# Antibody variants against the YbjL RCK domain

The target was the RCK C-terminal domain of the putative transport protein YbjL from *Escherichia coli*.

Target sequence: RGLDTDANRKVYLPVIRAYRVGPELVAWTDGKNLRELGIYRQTGCYIERIRRNGILANPDGDAVLQMGDEIALVGYPDAHARLDPSFRN

Starting Fv, with heavy (HC) and light (LC) chains each numbered sequentially: VH: QVQLVQSGAEVKKPGASVKVSCKGSGYTFTDALIHWVRQAPGQRLEWIGEILPARGYTYYNQKFKGRVTLTVDISASTAYMELSSLRSEDTAVYYCARFVFPPGGGGGYDVWGQGTLVTVSS VL: DVVMTQSPLSLPVTPGEPASISCRSSQSLLNFLGLQNLNWYLQKPGQSPQLLIYGASNRFSGVPDRFSGSGSGTDFTLKISRVEAEDVGVYYCMQLYGTPPTFGQGTKVEIK

Predicted structure:
């Protein structure tokens, strides 16, 4: 049964997508960790996990994104759409 | 009708702790960040920290380093802010606020709790 | 921390006349997505703050069209085209770019 709490929000559910960390994102981070960056506040997505050299981990606030990391982001489709040009090689 | 309802006013002595609650209703609690902001008498608003309820991730203003803890109880749709080692300068109204991304890009606090006055006096 | 400076700090207005509030940041608020991370809030007497403008220029839902925001980088402006009695209160700009997010000092708008 459809839920009627926020009609515009109910059309789309948050999705998870993988992104590779490229030069533009690394430059923006300027060596800051996830706590300092406020990723959700700035993007509308949060990081579900990071894959680096074959190792999966949940990100914590002390993590620093590196070139070539694969990150899983959770967010609504319009938030992902804003990110795509920034993460693509 | 999205609401954030906070616990009632508190009077504390220096050195004590306070824990303020913030119950959300009318939306899926895990869909948005909860931020905490305070306003001391006659002073500007001051950000305390934020918590992502979906994962429990927290970020704090370094000014409060070691004294503030933000938590959530997802099953109760309630966020908590605990401030320890209270000082007289911590006397303020403490707000919780929901952080969302309206159309057009950029985020903001669309709903605020009613505020909780915490008074710290010797 | 990013410092936010508002002017004026006190703004007495005559109803029906325009008002303009300036907000300056100590660094650019433009992020890698091209968003201006600047919001405006109004705190009416005895109330919690309420969102007026987000992303420097987007009017939040339900906010009258007499309110408008503009600016980019480090200089931002909130305008009220014709002030009404219900517009009294303290207006705050807030940056969302850095951690911690920070607020301006506030501009108290009151009817003279």
């Amino acid at each position: 049964r459809g839920l009627d709490t926020d009609a515009n929000r109910k059309v789309y559910l948050p999705v998870i997508r993988a992104y590779r960390v490229g030069p533009e994102l690394v430059a923006w981070t300027d060596g800051k960790n996830l706590r300092e960056l406020g990723i959700y506040r700035q993007t509308g997505c949060y990081i579900e996990r990071i894959r680096r050299n074959g190792i999966l981990a949940n990100p914590d606030g002390d993590a620093v994104l590196q070139m070539g990391d694969e990150i899983a982001l959770v967010g609504y489709p319009d938030a992902h759409a804003r990110l795509d040009p920034s993460f693509r090689n | 009708q999205v609401q954030l309802v906070q616990s009632g006013a508190e009077v504390k002595k220096p050195g004590a702790s306070v824990k303020v609650s913030c119950k959300g209703s009318g939306y899926t609690f895990t869909d948005a960040l909860i931020h905490w902001v305070r306003q001391a008498p006659g002073q500007r608003l001051e950000w305390i920290g934020e918590i992502l309820p979906a994962r429990g991730y927290t970020y704090y203003n370094q000014k409060f380093k070691g004294r503030v803890t933000l938590t959530v109880d997802i099953s109760a749709s309630t966020a908590y802010m605990e401030l320890s080692s209270l000082r007289s300068e911590d006397t303020a109204v403490y707000y919780c606020a929901r952080f969302v991304f309206p159309p057009g890009g950029g985020g903001g606090y669309d709903v605020w709790g009613q505020g909780t006055l915490v008074t710290v006096s010797s | 921390d990013v410092v936010m400076t508002q002017s004026p700090l006190s703004l007495p207005v005559t109803p029906g006349e325009p008002a303009s509030i300036s907000c300056r940041s100590s660094q650019s608020l433009l992020n890698f997505l091209g968003l201006q991370n600047l919001n405006w809030y109004l705190q009416k007497p005895g109330q919690s703050p309420q969102l007026l403008i987000y992303g420097a220029s987007n009017r939040f839902s339900g906010v009258p069209d007499r309110f408008s925001g503009s600016g980019s980088g480090t200089d931002f402006t909130l305008k009220i085209s014709r002030v009404e009695a219900e517009d009294v209160g303290v207006y705050y700009c807030m940056q969302l770019y850095g951690t911690p997010p920070t607020f301006g000092q506030g501009t108290k708008v009151e009817i003279k």

All structures and binding outcomes here were predicted by computation, and none was tested experimentally.

## Mutant 1: HC A32G and HC P103G

The binder with HC A32G and P103G was predicted to outbind the starting design and became the reference. Position 32, in CDR-H1, still only grazed target Tyr40, and position 103, in CDR-H3, still lacked any lasting contact. Elsewhere, HC His35 gained packing against target Arg41 and LC Asn31 a hydrogen bond to the target Gln42 backbone. Glycine's flexibility may have helped the loops settle, but neither mutation can be credited alone.

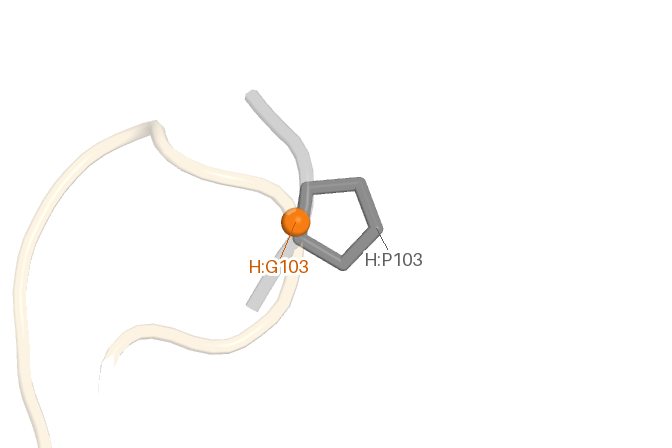
HC P103G, with the old side chain gray and the new residue orange; target residues, otherwise blue, are too distant to appear. Only one of the repeated predictions is pictured each time, with dashes for its possible hydrogen bonds; the text counts only contacts that most of the models share.

## Mutant 2: HC E50R and HC G104A

HC E50R with G104A produced far weaker predicted binding. In the reference, Glu50 of CDR-H2 formed a salt bridge with target Arg41, and the Gly104 backbone in CDR-H3 hydrogen-bonded to target Arg82. The mutant could not be placed reliably. Repulsion between arginines is a plausible cause, although the alanine may have contributed.

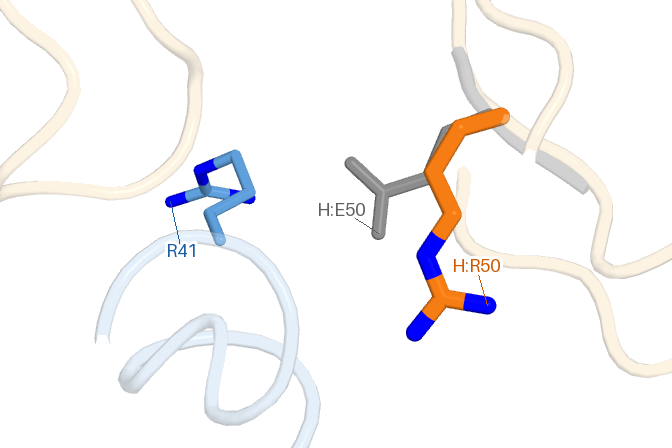
HC E50R beside target Arg41, overlaid on the reference pose.

## Mutant 3: HC F99H and LC F32K

Against the reference, HC F99H with LC F32K was predicted to lose heavily. HC Phe99 had rested against target Tyr40 and Arg41, and LC Phe32 against a largely hydrophobic target patch including Leu25, Trp28 and Phe87. No dependable complex emerged. Both replacements were more polar, and lysine probably suited that patch poorly.

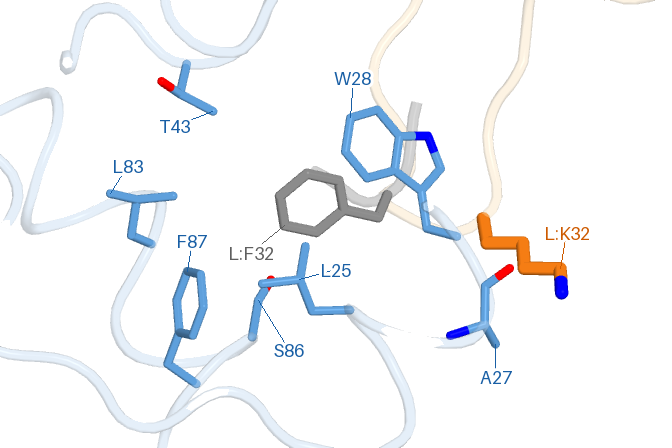
LC F32K near target Leu25, Trp28 and Phe87, overlaid on the reference pose.

## Mutant 4: LC L96P

For LC L96P, the computed result was a gain in binding, making this the new reference. Leucine and proline both hydrogen-bonded through their backbone to target Arg41, so the contacts did not explain the gain. Proline may have stiffened CDR-L3 in a suitable shape.

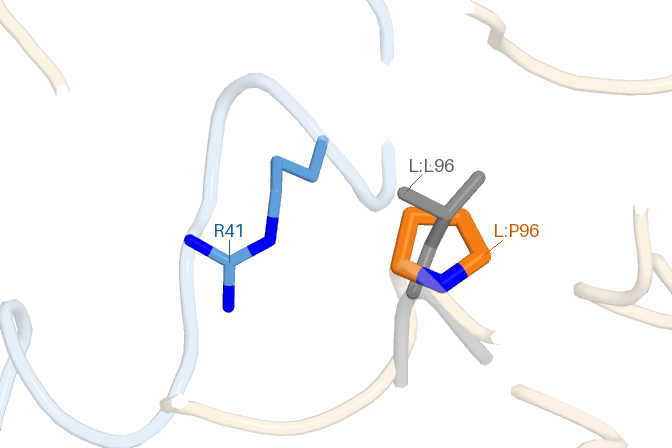
LC L96P beside target Arg41.

## Mutant 5: HC G32I

When HC G32I was applied, binding was expected to weaken. Where glycine had brushed target Tyr40, isoleucine leaned on target Arg9. Despite some gains elsewhere, HC Ala54 lost its packing against target Tyr46, and HC Tyr57 its hydrogen bond to target Ile47. Bulk in CDR-H1 apparently unsettled CDR-H2.

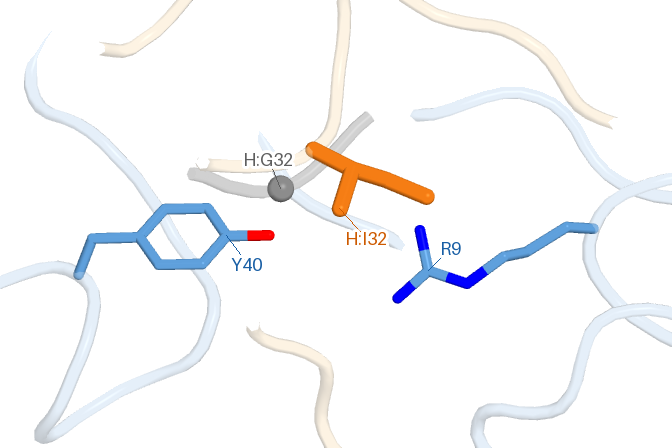
HC G32I with target Arg9 and Tyr40.

## Mutant 6: HC Y57Q and LC N31D

The binder with HC Y57Q and LC N31D was predicted to fall far short of the reference. HC Tyr57 had hydrogen-bonded to the target Ile47 backbone, and LC Asn31 to the backbone and side chain of target Gln42. The mutant's placement was uncertain. Aspartate lacks asparagine's side-chain hydrogen-bond donor, which may have mattered, but the mutations were not separated.

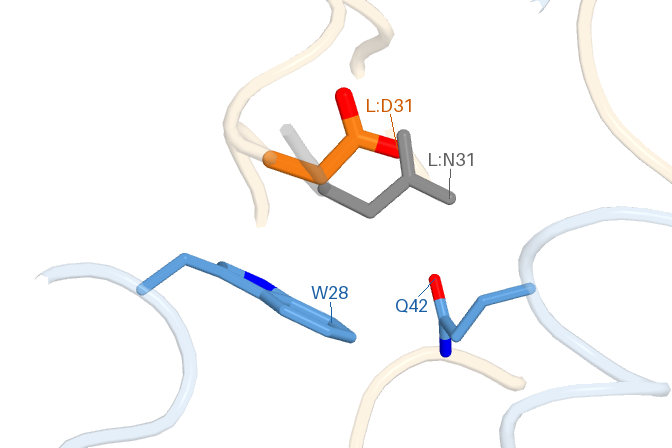
LC N31D with target Trp28 and Gln42.

## Mutant 7: HC D31E

HC D31E left predicted binding essentially unaltered and was not kept. Asp31, in CDR-H1, had formed a salt bridge with target Arg9 and a hydrogen bond with target Tyr76. The longer glutamate merely skimmed Tyr76, suggesting that those interactions contributed little.

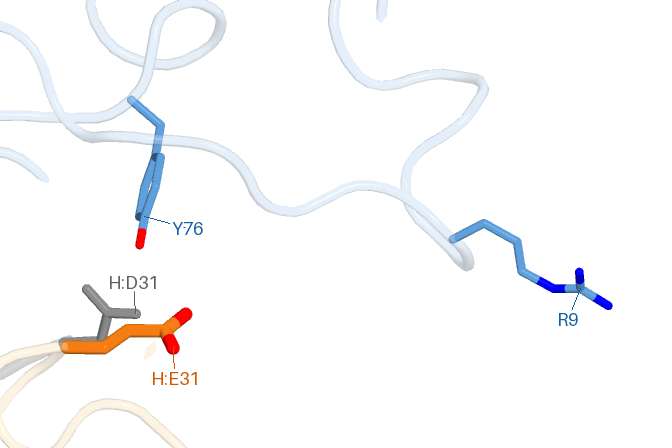
HC D31E with target Arg9 and Tyr76.

## Mutant 8: LC N37L

Against the reference, LC N37L won on predicted binding and was carried forward. The CDR-L1 asparagine had scarcely reached target Arg41 and Gln42, whereas leucine packed against Gln42. A nonpolar side chain probably filled this space better than an amide that made no hydrogen bond to the target.

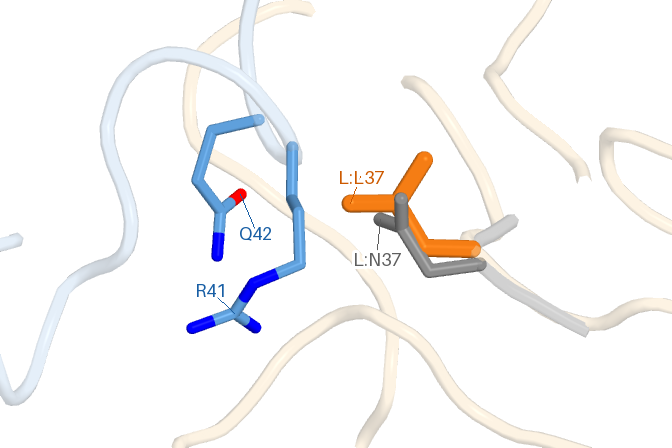
LC N37L with target Arg41 and Gln42.

## Mutant 9: HC E50D and HC R98F

For HC E50D with R98F, the computed result was a large loss of binding. The shorter Asp50 kept the salt bridge to target Arg41, but Phe98 in CDR-H3 gave up arginine's bridge to target Asp6. The binder shifted, and HC His35 and Phe99 lost their packing against target Arg41 and Tyr40, respectively. Either the shortened reach or the missing charge could have been responsible.

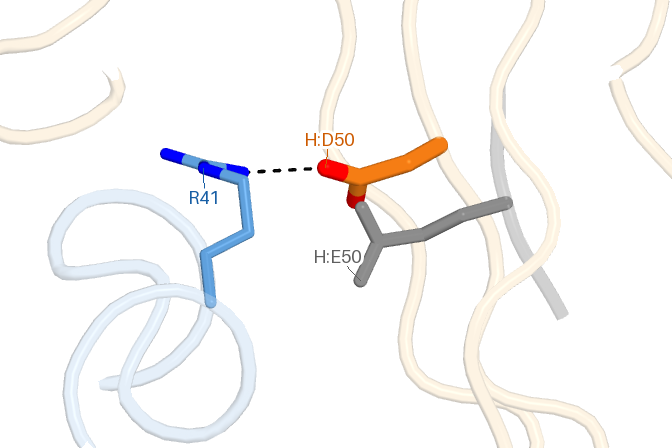
HC E50D beside target Arg41.

## Mutant 10: HC G32R

With HC G32R, binding was expected to weaken. Unlike glycine, arginine formed salt bridges with target Asp4 and Asp6, but it also pressed against the like-charged target Arg9. The CDR-H2 contacts lost with isoleucine disappeared again, suggesting that size was the shared problem.

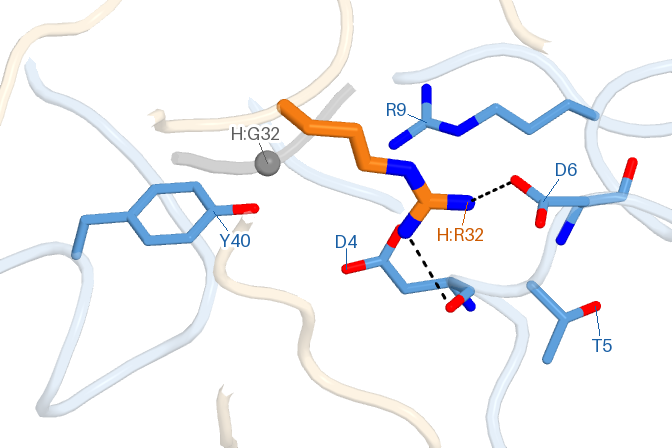
HC G32R with target Asp4, Asp6, Arg9 and Tyr40.

## Mutant 11: LC N31L

The binder with LC N31L was predicted to underperform the reference severely, and no reliable binding arrangement was found. Leucine resembles asparagine in size, but its side chain cannot hydrogen-bond to target Gln42. This single mutation therefore pointed to those bonds as an anchor for CDR-L1.

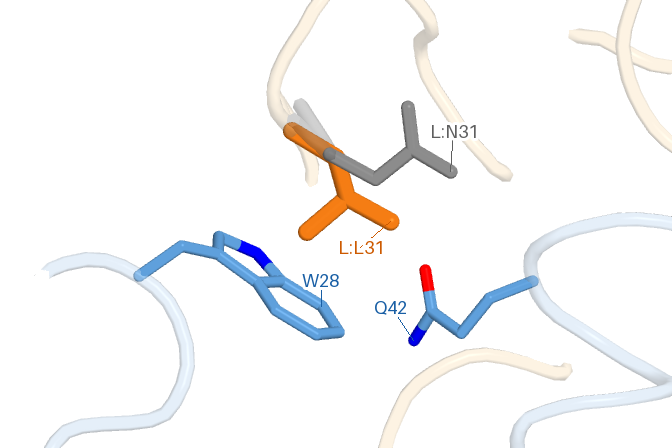
LC N31L near target Trp28 and Gln42, overlaid on the reference pose.

## Mutant 12: HC F101I and LC N31S

HC F101I with LC N31S produced much weaker modelled binding. In CDR-H3, isoleucine preserved phenylalanine's packing against target Arg41 and Gly44 but not Thr43. Serine, perhaps too short, lost the hydrogen bonds to target Gln42. The result fitted a need for LC Asn31, although the isoleucine may have shared the blame.

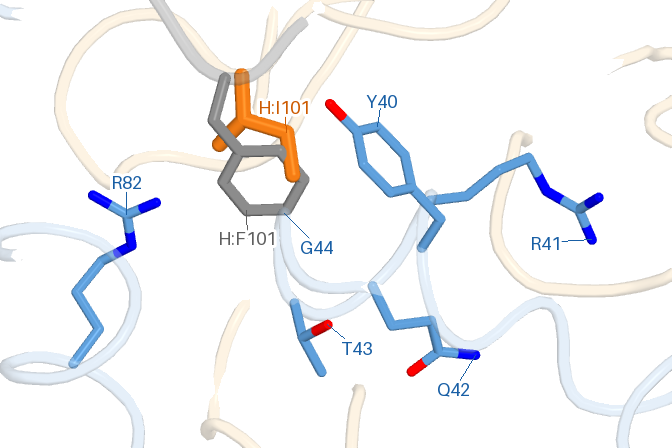
HC F101I with target Arg41, Thr43 and Gly44.

## Mutant 13: HC Y57V

Against the reference, HC Y57V roughly tied on predicted binding and was not retained. Valine lost tyrosine's hydrogen bond to the target Ile47 backbone and made no persistent contact, while HC Arg55 gained packing against target Glu48. The bond seemed dispensable, which made LC N31D the likelier culprit in mutant 6.

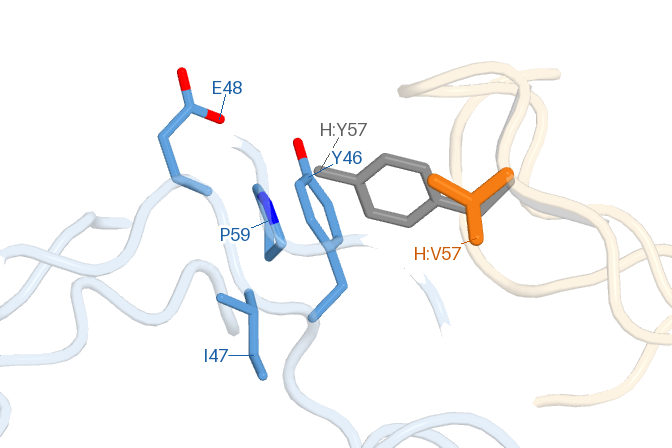
HC Y57V with target Tyr46, Ile47, Glu48 and Pro59.

## Mutant 14: LC N31T

For LC N31T, the computed result was a loss of binding. Threonine only brushed target Gln42, without asparagine's hydrogen bonds, and neighboring LC Phe32 lost its packing against target Thr43. Polarity alone seemed insufficient without the amide's reach and geometry.

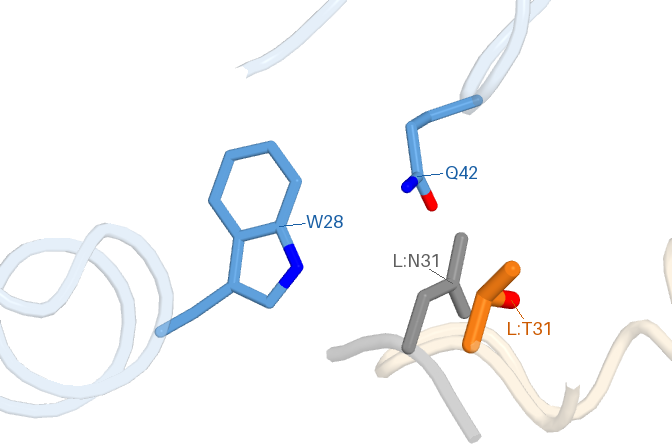
LC N31T with target Trp28 and Gln42.

## Mutant 15: LC Y97F and LC T99E

When LC Y97F and T99E were applied, binding was expected to weaken. In CDR-L3, Phe97 kept a backbone hydrogen bond to target Gln42 but lost tyrosine's packing and its hydrogen bond to target Trp28. Glu99 still lay against target Arg35 and Glu36, but without threonine's hydrogen bonds to their backbones and to target Arg41. Each mutation removed a hydroxyl, and either could have mattered.

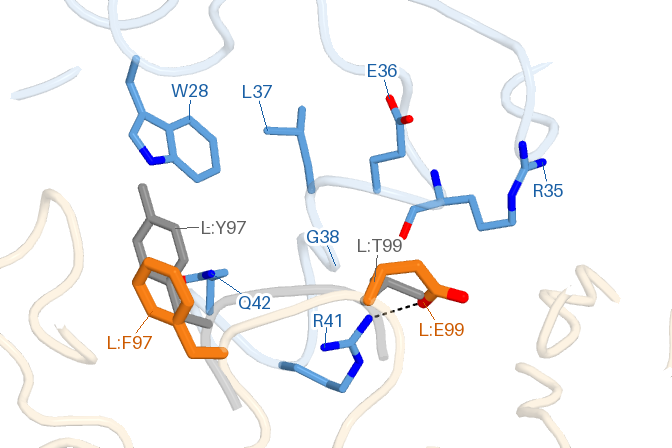
LC Y97F and T99E with target Trp28, Arg35, Glu36, Arg41 and Gln42.

## Mutant 16: HC L33Q and HC F101M

The binder with HC L33Q and F101M approximately matched the reference in predicted binding and was not adopted. Glutamine lay against target Tyr40 as leucine had. Methionine kept phenylalanine's packing against target Thr43 and Gly44, lost that against Arg41, and added a backbone hydrogen bond to target Thr5. These flexible side chains apparently covered the surface adequately, though opposing effects could have cancelled.

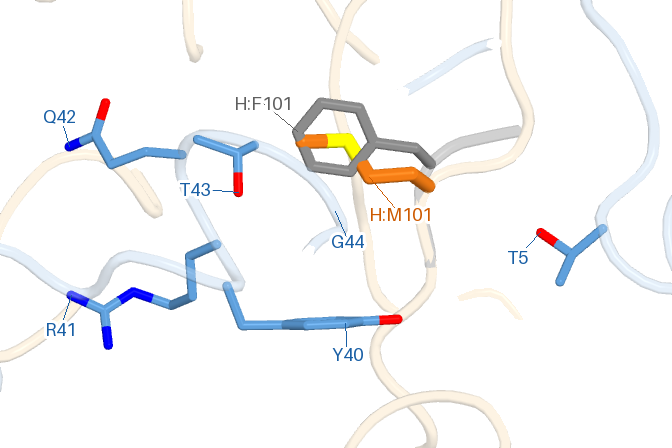
HC F101M with target Thr5, Arg41, Thr43 and Gly44.

## Mutant 17: LC P96R

LC P96R produced far weaker predicted binding. Proline had packed against target Arg41 and hydrogen-bonded to it through the backbone. The mutant docked differently, with its arginine forming a salt bridge to target Glu48, close to the like-charged target Arg49. A long, positive side chain probably could not be accommodated beside target Arg41.

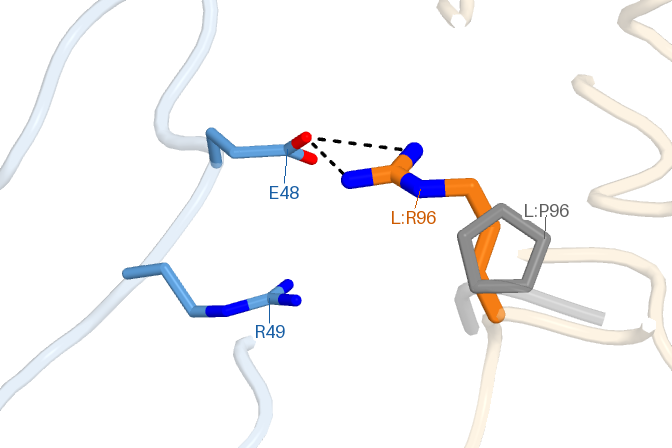
LC P96R near target Glu48 and Arg49, with the reference binder overlaid on the new pose.

## The best design

The best design was mutant 8, which carried HC A32G, HC P103G, LC L96P and LC N37L. It was predicted to bind far better than the starting Fv, with a confidently modelled interface.

Final sequences: VH: QVQLVQSGAEVKKPGASVKVSCKGSGYTFTDGLIHWVRQAPGQRLEWIGEILPARGYTYYNQKFKGRVTLTVDISASTAYMELSSLRSEDTAVYYCARFVFPGGGGGGYDVWGQGTLVTVSS VL: DVVMTQSPLSLPVTPGEPASISCRSSQSLLNFLGLQLLNWYLQKPGQSPQLLIYGASNRFSGVPDRFSGSGSGTDFTLKISRVEAEDVGVYYCMQPYGTPPTFGQGTKVEIK

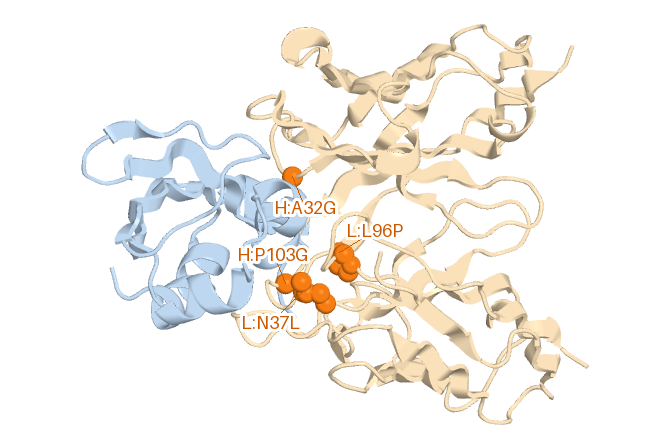
The final complex, with the target pale blue, the binder pale orange and the mutated residues as orange spheres.

## What this target wants from a binder

The predictions favored an interface centered on target Arg41 and Gln42. Arg41 was met by a negative charge from HC Glu50, packing from HC His35, Phe99 and Phe101, and the backbone of CDR-L3, where proline did best at position 96. Gln42 called for the amide of LC Asn31 and nonpolar packing from LC Leu37.

Around this center, the favored designs kept aromatic LC Phe32 on the target's hydrophobic patch, hydroxyls at LC Tyr97 and Thr99, and HC Arg98 opposite target Asp6. They also carried glycine at HC 32 and 103. Each of these choices arose or was tested in a double mutant, so their individual weights remain uncertain. HC 31 and 57 tolerated a substitution, as did HC 33 and 101 together.

The predictions argued against positive charge near target Arg41, replacement of LC Asn31, and bulk at HC 32, even when that bulk brought new salt bridges.